# Side-chain swaps in a minibinder against a flavin reductase

The target is a flavin reductase family protein from Micrococcales, possibly a single domain of it.

Target sequence: MEEAHCSDRGQQAGVQPLLGPDGMPSPGVLASAWLGDPTPDTLKAAFGAFPSGVAALCAEVDGMRRGLAATSFTVGVSFDPPLVVCSVQNTSTTWPHLRTATRIGVSVLGAGHESVCLELAKRAEDKFANLSSVSSGSGAVFIAGAPVWLECSVVTETPVGDHTLVVLKVDALSVLPEQDPLVYHAKQFRRLAG

Starting binder sequence: MTIEELMEEYGVEPEDLEDKETVLEVLEDAVGNVVEAPDGKKYVHIERDGKELYARLDKKRKRFIVKSELAGRLFIMMPDTPEELIKDILWVLQ

In silico complex, binder last:
Amino acid sequence: MEEAHCSDRGQQAGVQPLLGPDGMPSPGVLASAWLGDPTPDTLKAAFGAFPSGVAALCAEVDGMRRGLAATSFTVGVSFDPPLVVCSVQNTSTTWPHLRTATRIGVSVLGAGHESVCLELAKRAEDKFANLSSVSSGSGAVFIAGAPVWLECSVVTETPVGDHTLVVLKVDALSVLPEQDPLVYHAKQFRRLAG
Amino acid sequence: MTIEELMEEYGVEPEDLEDKETVLEVLEDAVGNVVEAPDGKKYVHIERDGKELYARLDKKRKRFIVKSELAGRLFIMMPDTPEELIKDILWVLQ
Repeated sequence: MEEAHCSDRGQQAGVQPLLGPDGMPSPGVLASAWLGDPTPDTLKAAFGAFPSGVAALCAEVDGMRRGLAATSFTVGVSFDPPLVVCSVQNTSTTWPHLRTATRIGVSVLGAGHESVCLELAKRAEDKFANLSSVSSGSGAVFIAGAPVWLECSVVTETPVGDHTLVVLKVDALSVLPEQDPLVYHAKQFRRLAG
Repeated sequence: MTIEELMEEYGVEPEDLEDKETVLEVLEDAVGNVVEAPDGKKYVHIERDGKELYARLDKKRKRFIVKSELAGRLFIMMPDTPEELIKDILWVLQ
């Protein structure tokens, strides 16, 4: 997933240690300066320390398969009705197409699906040319081999800062047992140990 | 197979699609097979050409539950209407 941050100017030159060798704040450093300002770079580092799953949101729209990969995806937002949520950048060029689909296929990606994220981030005419996908009769598109498929419909879209929070209702689901998840942490794909 | 062919095979008339309980009763009568799953709930069990599914009506939520397994993958579909139920059944059985 590429993000365009044309004017992201971190103010990191000359950063000093906030703590002395004894673990106490260095002389003259206020506690509020401990982590520095919440610049995009500082926020990405802090948020990236939170491990996440990865979901692919895909559908066929106007005869073309469209999809995006997201780490801002959360299950279990409601169980009755069954709702999940995803946060989509307002600059997404894919979401305007996906939001018109009657059904969106959500694939909770498994270990070995790292290439799906790379392919969906490309600026290619057909992002699915190198992906193995399954289309439903409703136009939802799923990544083959994913541990979880959720066939969803959009319930709400709520502006939240520079993103849109999308609530999706689960209309059908499918589970492929005993598959390890894809995990994203510290800007890296990781495997679960045991 | 088409939706019309499936409806003919199981005796589903267009007017049966106006009521959730009616369409499921018609399917049950056609297949003559109701099974109790480990969760204690009763399902209409439909088999055709080596494919199978289990269907019931969740009366509290007024929606259907359709369960199947295809190529080791488990499916749970929750169609809201009789028409959607028939489409899901067709999808499993074709």

Every structure and every effect on binding described here is computed, not measured.

Mutant 1. We begin in the binder's fifth strand, with threonine in place of Arg73 and histidine in place of Leu74. The starting design has no reliable placement on the target, so neither old residue has known partners. The mutant ranks lower, and the start remains our working design. Its placement is also uncertain, so contacts offer no explanation.

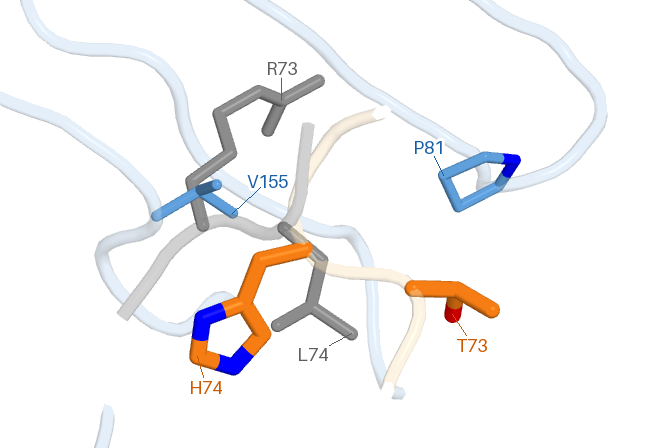
Threonine and histidine at binder positions 73 and 74, with old side chains gray, new ones orange, and target Pro81 and Val155 blue. The close-ups each come from a single predicted structure, whose polar contacts are dashed; only those that persist from model to model count as bonds in the text.

Mutant 2. Next come lysine in place of loop residue Arg61 and tyrosine in place of fifth-strand Ile76, again without established partners. Predicted binding is weaker. No dependable pose emerges to tell us why.

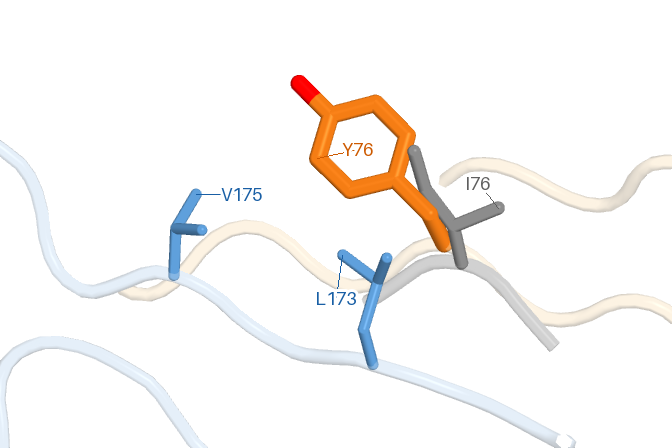
Tyrosine in place of Ile76, with target Leu173 and Val175.

Mutant 3. Still without contacts to guide us, we take glutamine in place of Leu74 and arginine in place of Gln94, the binder's last residue. This ranks far higher and becomes the working design. The binder now has a well-defined pose: the Gln74 backbone hydrogen-bonds to target Ser174, and Arg94 to the backbone of target Gly137. Arginine may anchor the tail, but we cannot credit either swap alone.

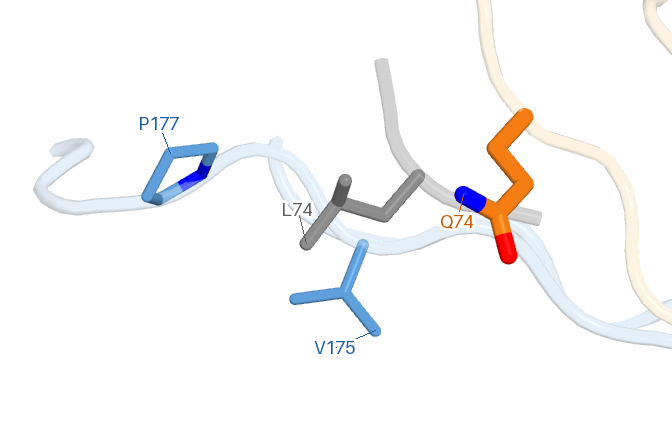
Glutamine in place of Leu74, with target Val175 and Pro177.

Mutant 4. Here we have valine in place of Leu70 and serine in place of Ile76. Leu70, in the fourth strand, rests against target Val134, Ser136, Phe142 and Trp149; Ile76 touches target Leu173 and pairs with its backbone. Predicted binding is far weaker. The pose becomes uncertain, plausibly because smaller side chains bury less hydrophobic surface.

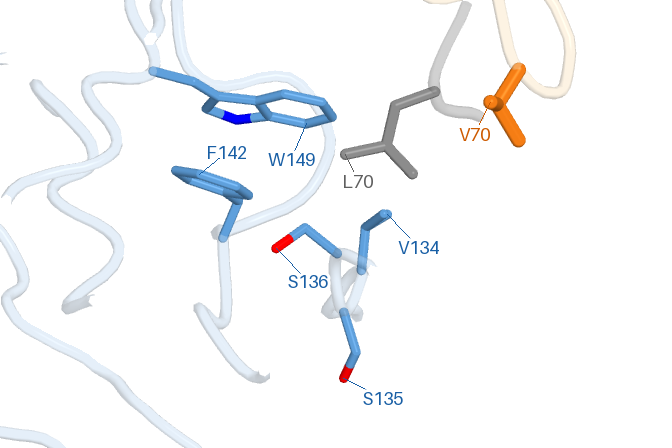
Valine in place of Leu70, with target Val134, Phe142 and Trp149.

Mutant 5. This one carries methionine in place of Lys20, glutamate in place of Lys60, histidine in place of Met77 and tyrosine in place of Trp91. Neither lysine has a lasting target contact. Fifth-strand Met77 touches target Ala172, while Trp91, in the fourth helix, lies against target Thr102, Arg103, Gly137 and Ser138. The mutant ranks higher, and all four swaps join the working design. Met20 and Glu60 stay off the interface, His77 still meets Ala172, and Tyr91 gives up only Thr102. Binder Phe75 trades target Glu151 for Trp149, Leu173 and Ser174, though Leu70 and Ile76 lose some packing. A better-seated Phe75 may explain the gain, but no swap is isolated.

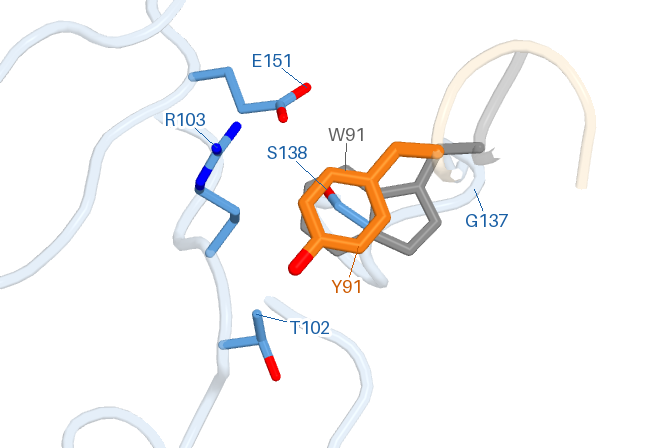
Tyrosine in place of Trp91, with target Thr102, Arg103, Gly137 and Ser138.

Mutant 6. Consider threonine in place of Val31, proline in place of Gln74, tryptophan in place of Phe75 and arginine in place of Tyr91. Helical Val31 has no steady partner, Gln74 bonds to target Ser174, Phe75 covers the target patch around Phe142 and Trp149, and Tyr91 leans on target Arg103. The result ranks lower. Pro74 and Trp75 preserve the old contacts, while Arg91 switches to a salt bridge with target Glu151 and a hydrogen bond to the Ser136 backbone. Binder Leu70 loses its packing, which may outweigh these polar gains.

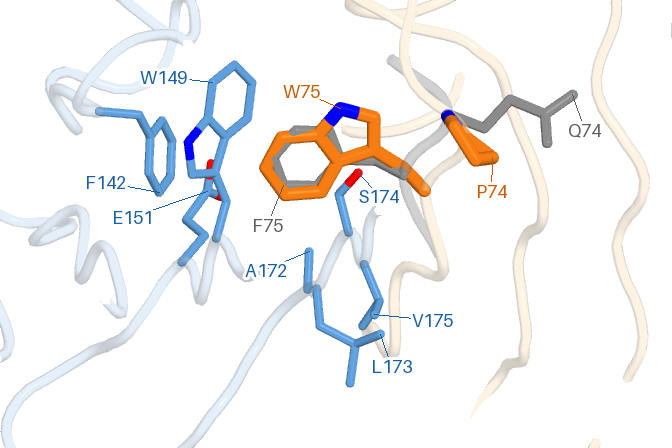
Proline and tryptophan at binder positions 74 and 75, with target Phe142, Trp149 and Ser174.

Mutant 7. Now we have valine in place of Lys67 and isoleucine in place of Phe75. The fourth-strand lysine makes no lasting contact; the phenylalanine touches target Phe142, Trp149, Ala172, Leu173 and Ser174. Predicted binding is about the same, and the working design stands. Ile75 keeps only Trp149, while binder Ile76 gains packing against target Leu173. A smaller hydrophobic residue apparently suffices here.

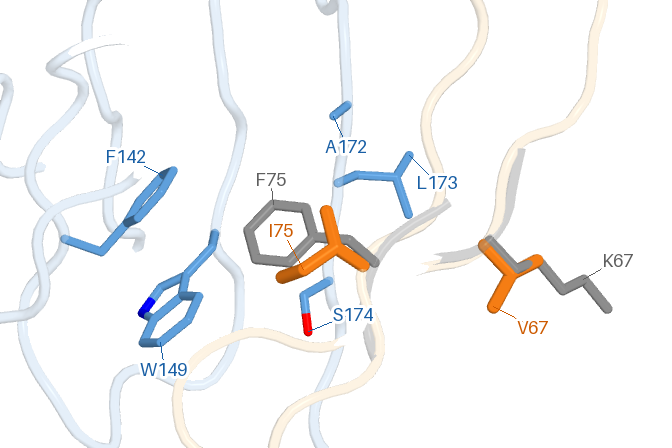
Valine and isoleucine at binder positions 67 and 75, with target Phe142, Trp149 and Ala172.

Mutant 8. The swaps are serine in place of Ala71, asparagine in place of Gln74, threonine in place of Ile76 and glutamate in place of Asp88. Loop residue Ala71 touches target Val134, the Gln74 and Ile76 backbones bond to target Ser174 and Leu173, and helical Asp88 forms a salt bridge with target Arg103. This ranks far lower. No reliable pose remains; the more polar residue at 76 may unsettle strand pairing, though any swap could contribute.

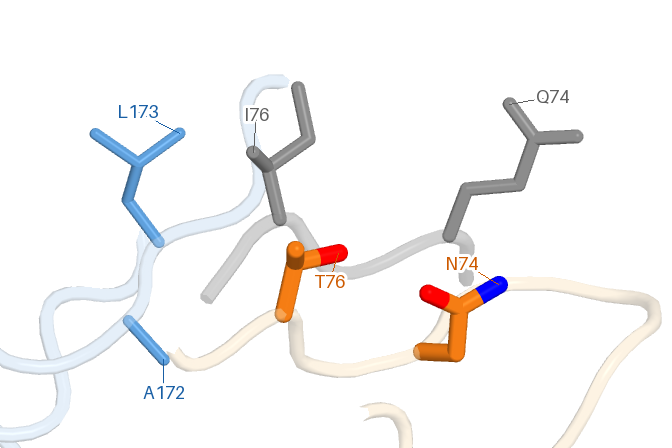
Asparagine and threonine at binder positions 74 and 76, with target Ala172 and Leu173.

Mutant 9. Take glutamate in place of both Leu70, which contacts target Val134, Ser136 and Phe142, and Ile76, which pairs with target Leu173. Predicted binding is much weaker. Glu76 keeps the backbone bond, but Glu70 finds no steady partner, and binder Ala71 and Phe75 lose packing while Arg61 and Met78 gain some. A charge probably suits this largely hydrophobic patch poorly.

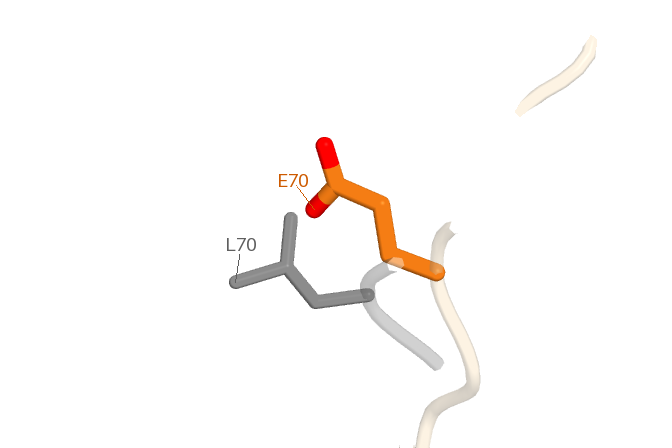
Glutamate in place of binder Leu70.

Mutant 10. We turn to glutamate in place of Arg73, arginine in place of Gln74, alanine in place of Ile76 and glutamate in place of Asp88. Arg73 hydrogen-bonds to the backbones of target Ala146 and Ser174 and lies along Trp149 and Leu176. The others hold target Ser174, Leu173 and Arg103, respectively. The mutant ranks far lower. Its placement is unresolved, perhaps partly because glutamate cannot donate arginine's hydrogen bonds.

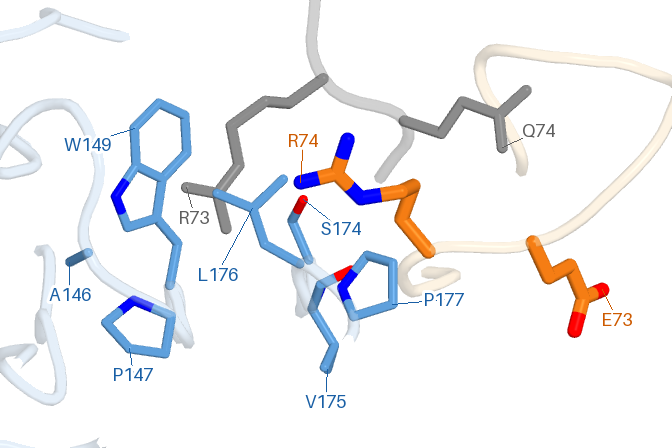
Glutamate and arginine at binder positions 73 and 74, with target Ala146, Trp149 and Ser174.

Mutant 11. This combines threonine in place of Arg73, tryptophan in place of both Phe75 and Met78, and leucine in place of Tyr91. Arg73 and Phe75 share target Trp149, loop residue Met78 pairs with the backbone of target Asp171 and touches Leu173, and Tyr91 meets target Arg103. Far weaker binding is predicted. The pose is no longer trustworthy; lost arginine bonds and crowding by tryptophan are both possible causes.

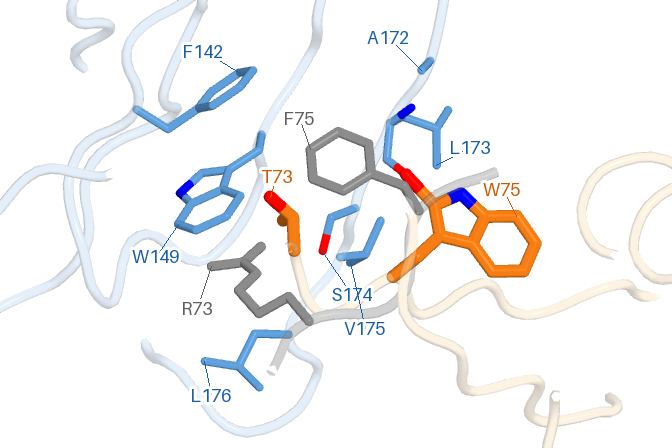
Threonine and tryptophan at binder positions 73 and 75, with target Phe142, Trp149 and Leu176.

Mutant 12. What about isoleucine in place of Arg73 and glutamine in place of Tyr91? The arginine bonds to target Ala146 and Ser174; the tyrosine covers target Arg103, Gly137 and Ser138. This pair ranks far lower. With no settled pose, we can only suspect that hydrophobic bulk cannot replace arginine, or that the missing ring matters.

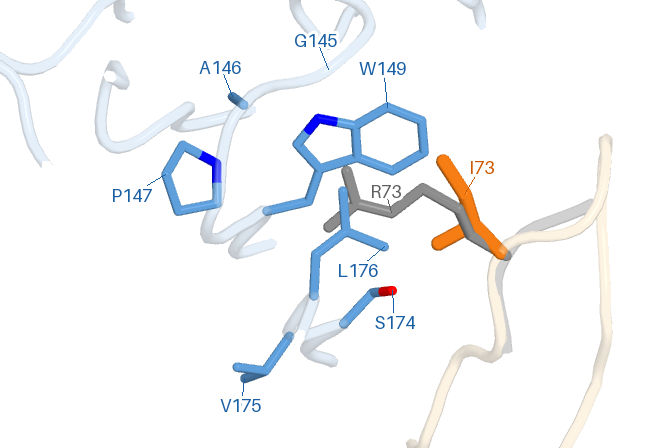
Isoleucine in place of Arg73, with target Ala146, Trp149 and Ser174.

Mutant 13. Next are asparagine in place of Arg73, tryptophan in place of Phe75, alanine in place of His77 and arginine in place of Tyr91. The three old strand residues line the target from Ala172 to Leu176, and Tyr91 rests on target Arg103. Predicted binding comes out far weaker. The binder has no clear placement, possibly because one face of its strand changes so extensively.

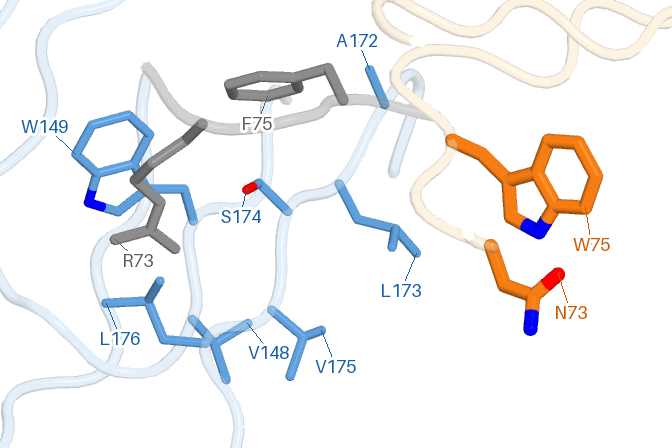
Asparagine and tryptophan at binder positions 73 and 75, with target Trp149, Ala172 and Ser174.

Mutant 14. Here we have just asparagine in place of Arg73, the partner of target Ala146 and Ser174, and arginine in place of Tyr91, the neighbor of target Arg103. It ranks far lower. Asn73 still touches target Trp149 and Leu176 but loses the hydrogen bonds, and Arg91 brings positive charge close to Arg103. Shorter reach and repulsion could both contribute.

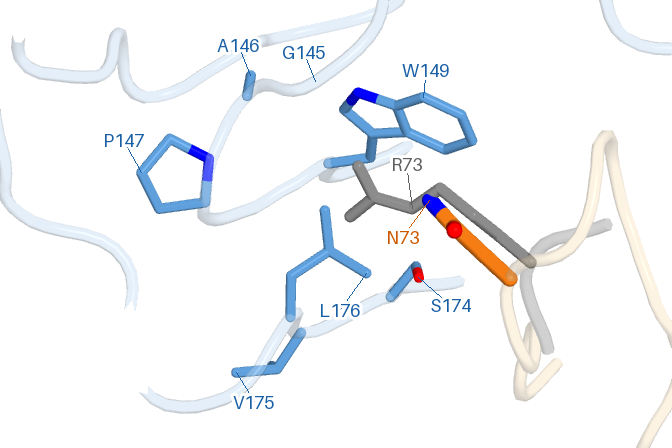
Asparagine in place of Arg73, with target Ala146, Trp149, Ser174 and Leu176.

Mutant 15. This one has arginine in place of Leu70, histidine in place of Arg73, asparagine in place of Asp80 and leucine in place of Glu84. Leu70 touches target Phe142 and Arg73 bonds to target Ser174. Loop residue Asp80 and helical Glu84 form salt bridges with target Lys169 and Arg103, respectively. Binding is predicted to be much weaker. No dependable pose survives, plausibly because packing, hydrogen bonds and charge pairing are disturbed together.

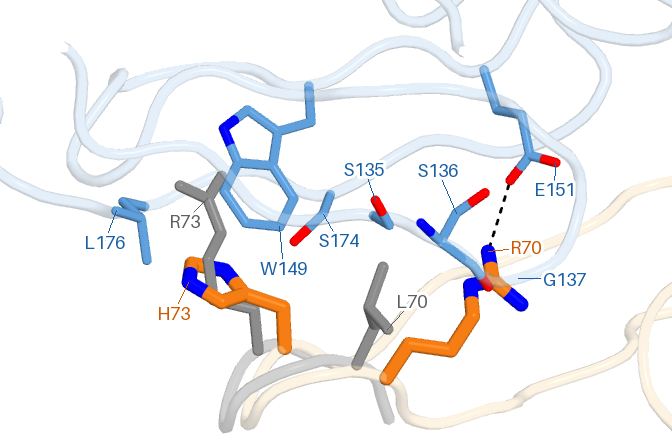
Arginine and histidine at binder positions 70 and 73, with target Ser136, Trp149 and Ser174.

Mutant 16. Consider phenylalanine in place of Leu70 and tyrosine in place of Phe75, where both old residues touch target Phe142. The mutant ranks lower. Phe70 leaves Phe142 and picks up target Ser135 and Trp149, while Tyr75 gains a hydrogen bond to target Glu151 and loses Leu173. These contacts do not clearly explain the decline.

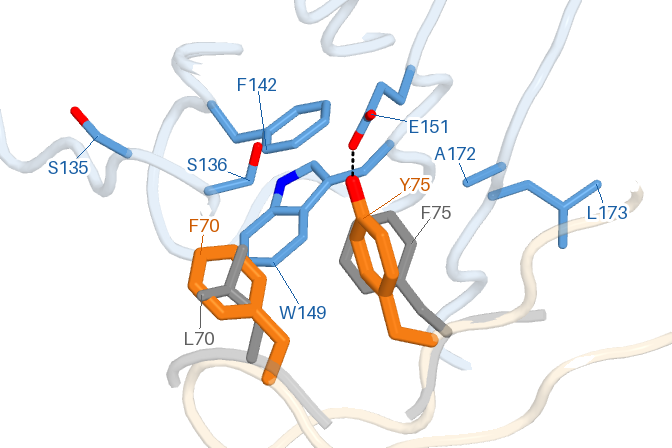
Phenylalanine and tyrosine at binder positions 70 and 75, with target Phe142, Trp149 and Glu151.

The best design overall is mutant 5, which ranks far higher than the start and carries Met20, Glu60, Gln74, His77, Tyr91 and Arg94.

Final binder sequence: MTIEELMEEYGVEPEDLEDMETVLEVLEDAVGNVVEAPDGKKYVHIERDGKELYARLDKERKRFIVKSELAGRQFIHMPDTPEELIKDILYVLR

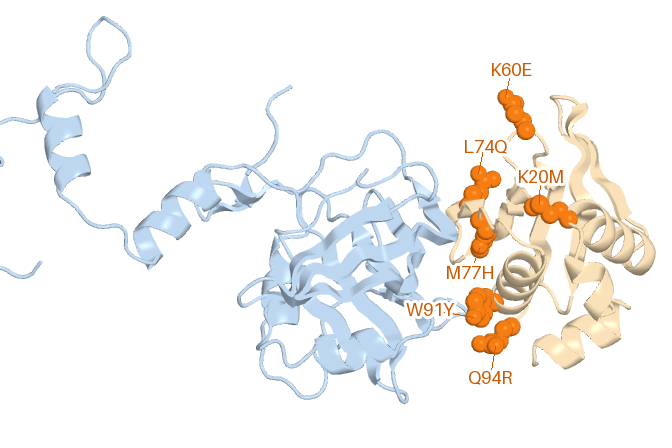
The final complex, with the target pale blue, the binder pale orange and changed side chains as orange spheres.

So what does this target want? The predictions favor a binder strand whose backbone, at positions 74, 76 and 78, bonds along target Asp171 to Ser174. They favor leucine at 70 against target Val134 and Phe142, arginine at 73 reaching target Ala146 and Ser174, phenylalanine or isoleucine at 75 against target Trp149, and isoleucine at 76. Around that core, binder Asp80, Glu84 and Asp88 meet the target's positive charges, Tyr91 lies against target Arg103, and Arg94, favored together with Gln74, bonds to target Gly137.

The predictions argue against replacing Arg73, shrinking or charging positions 70 and 76, enlarging position 75, or placing arginine at 91. Because every mutant combines swaps, each of these preferences remains an inference.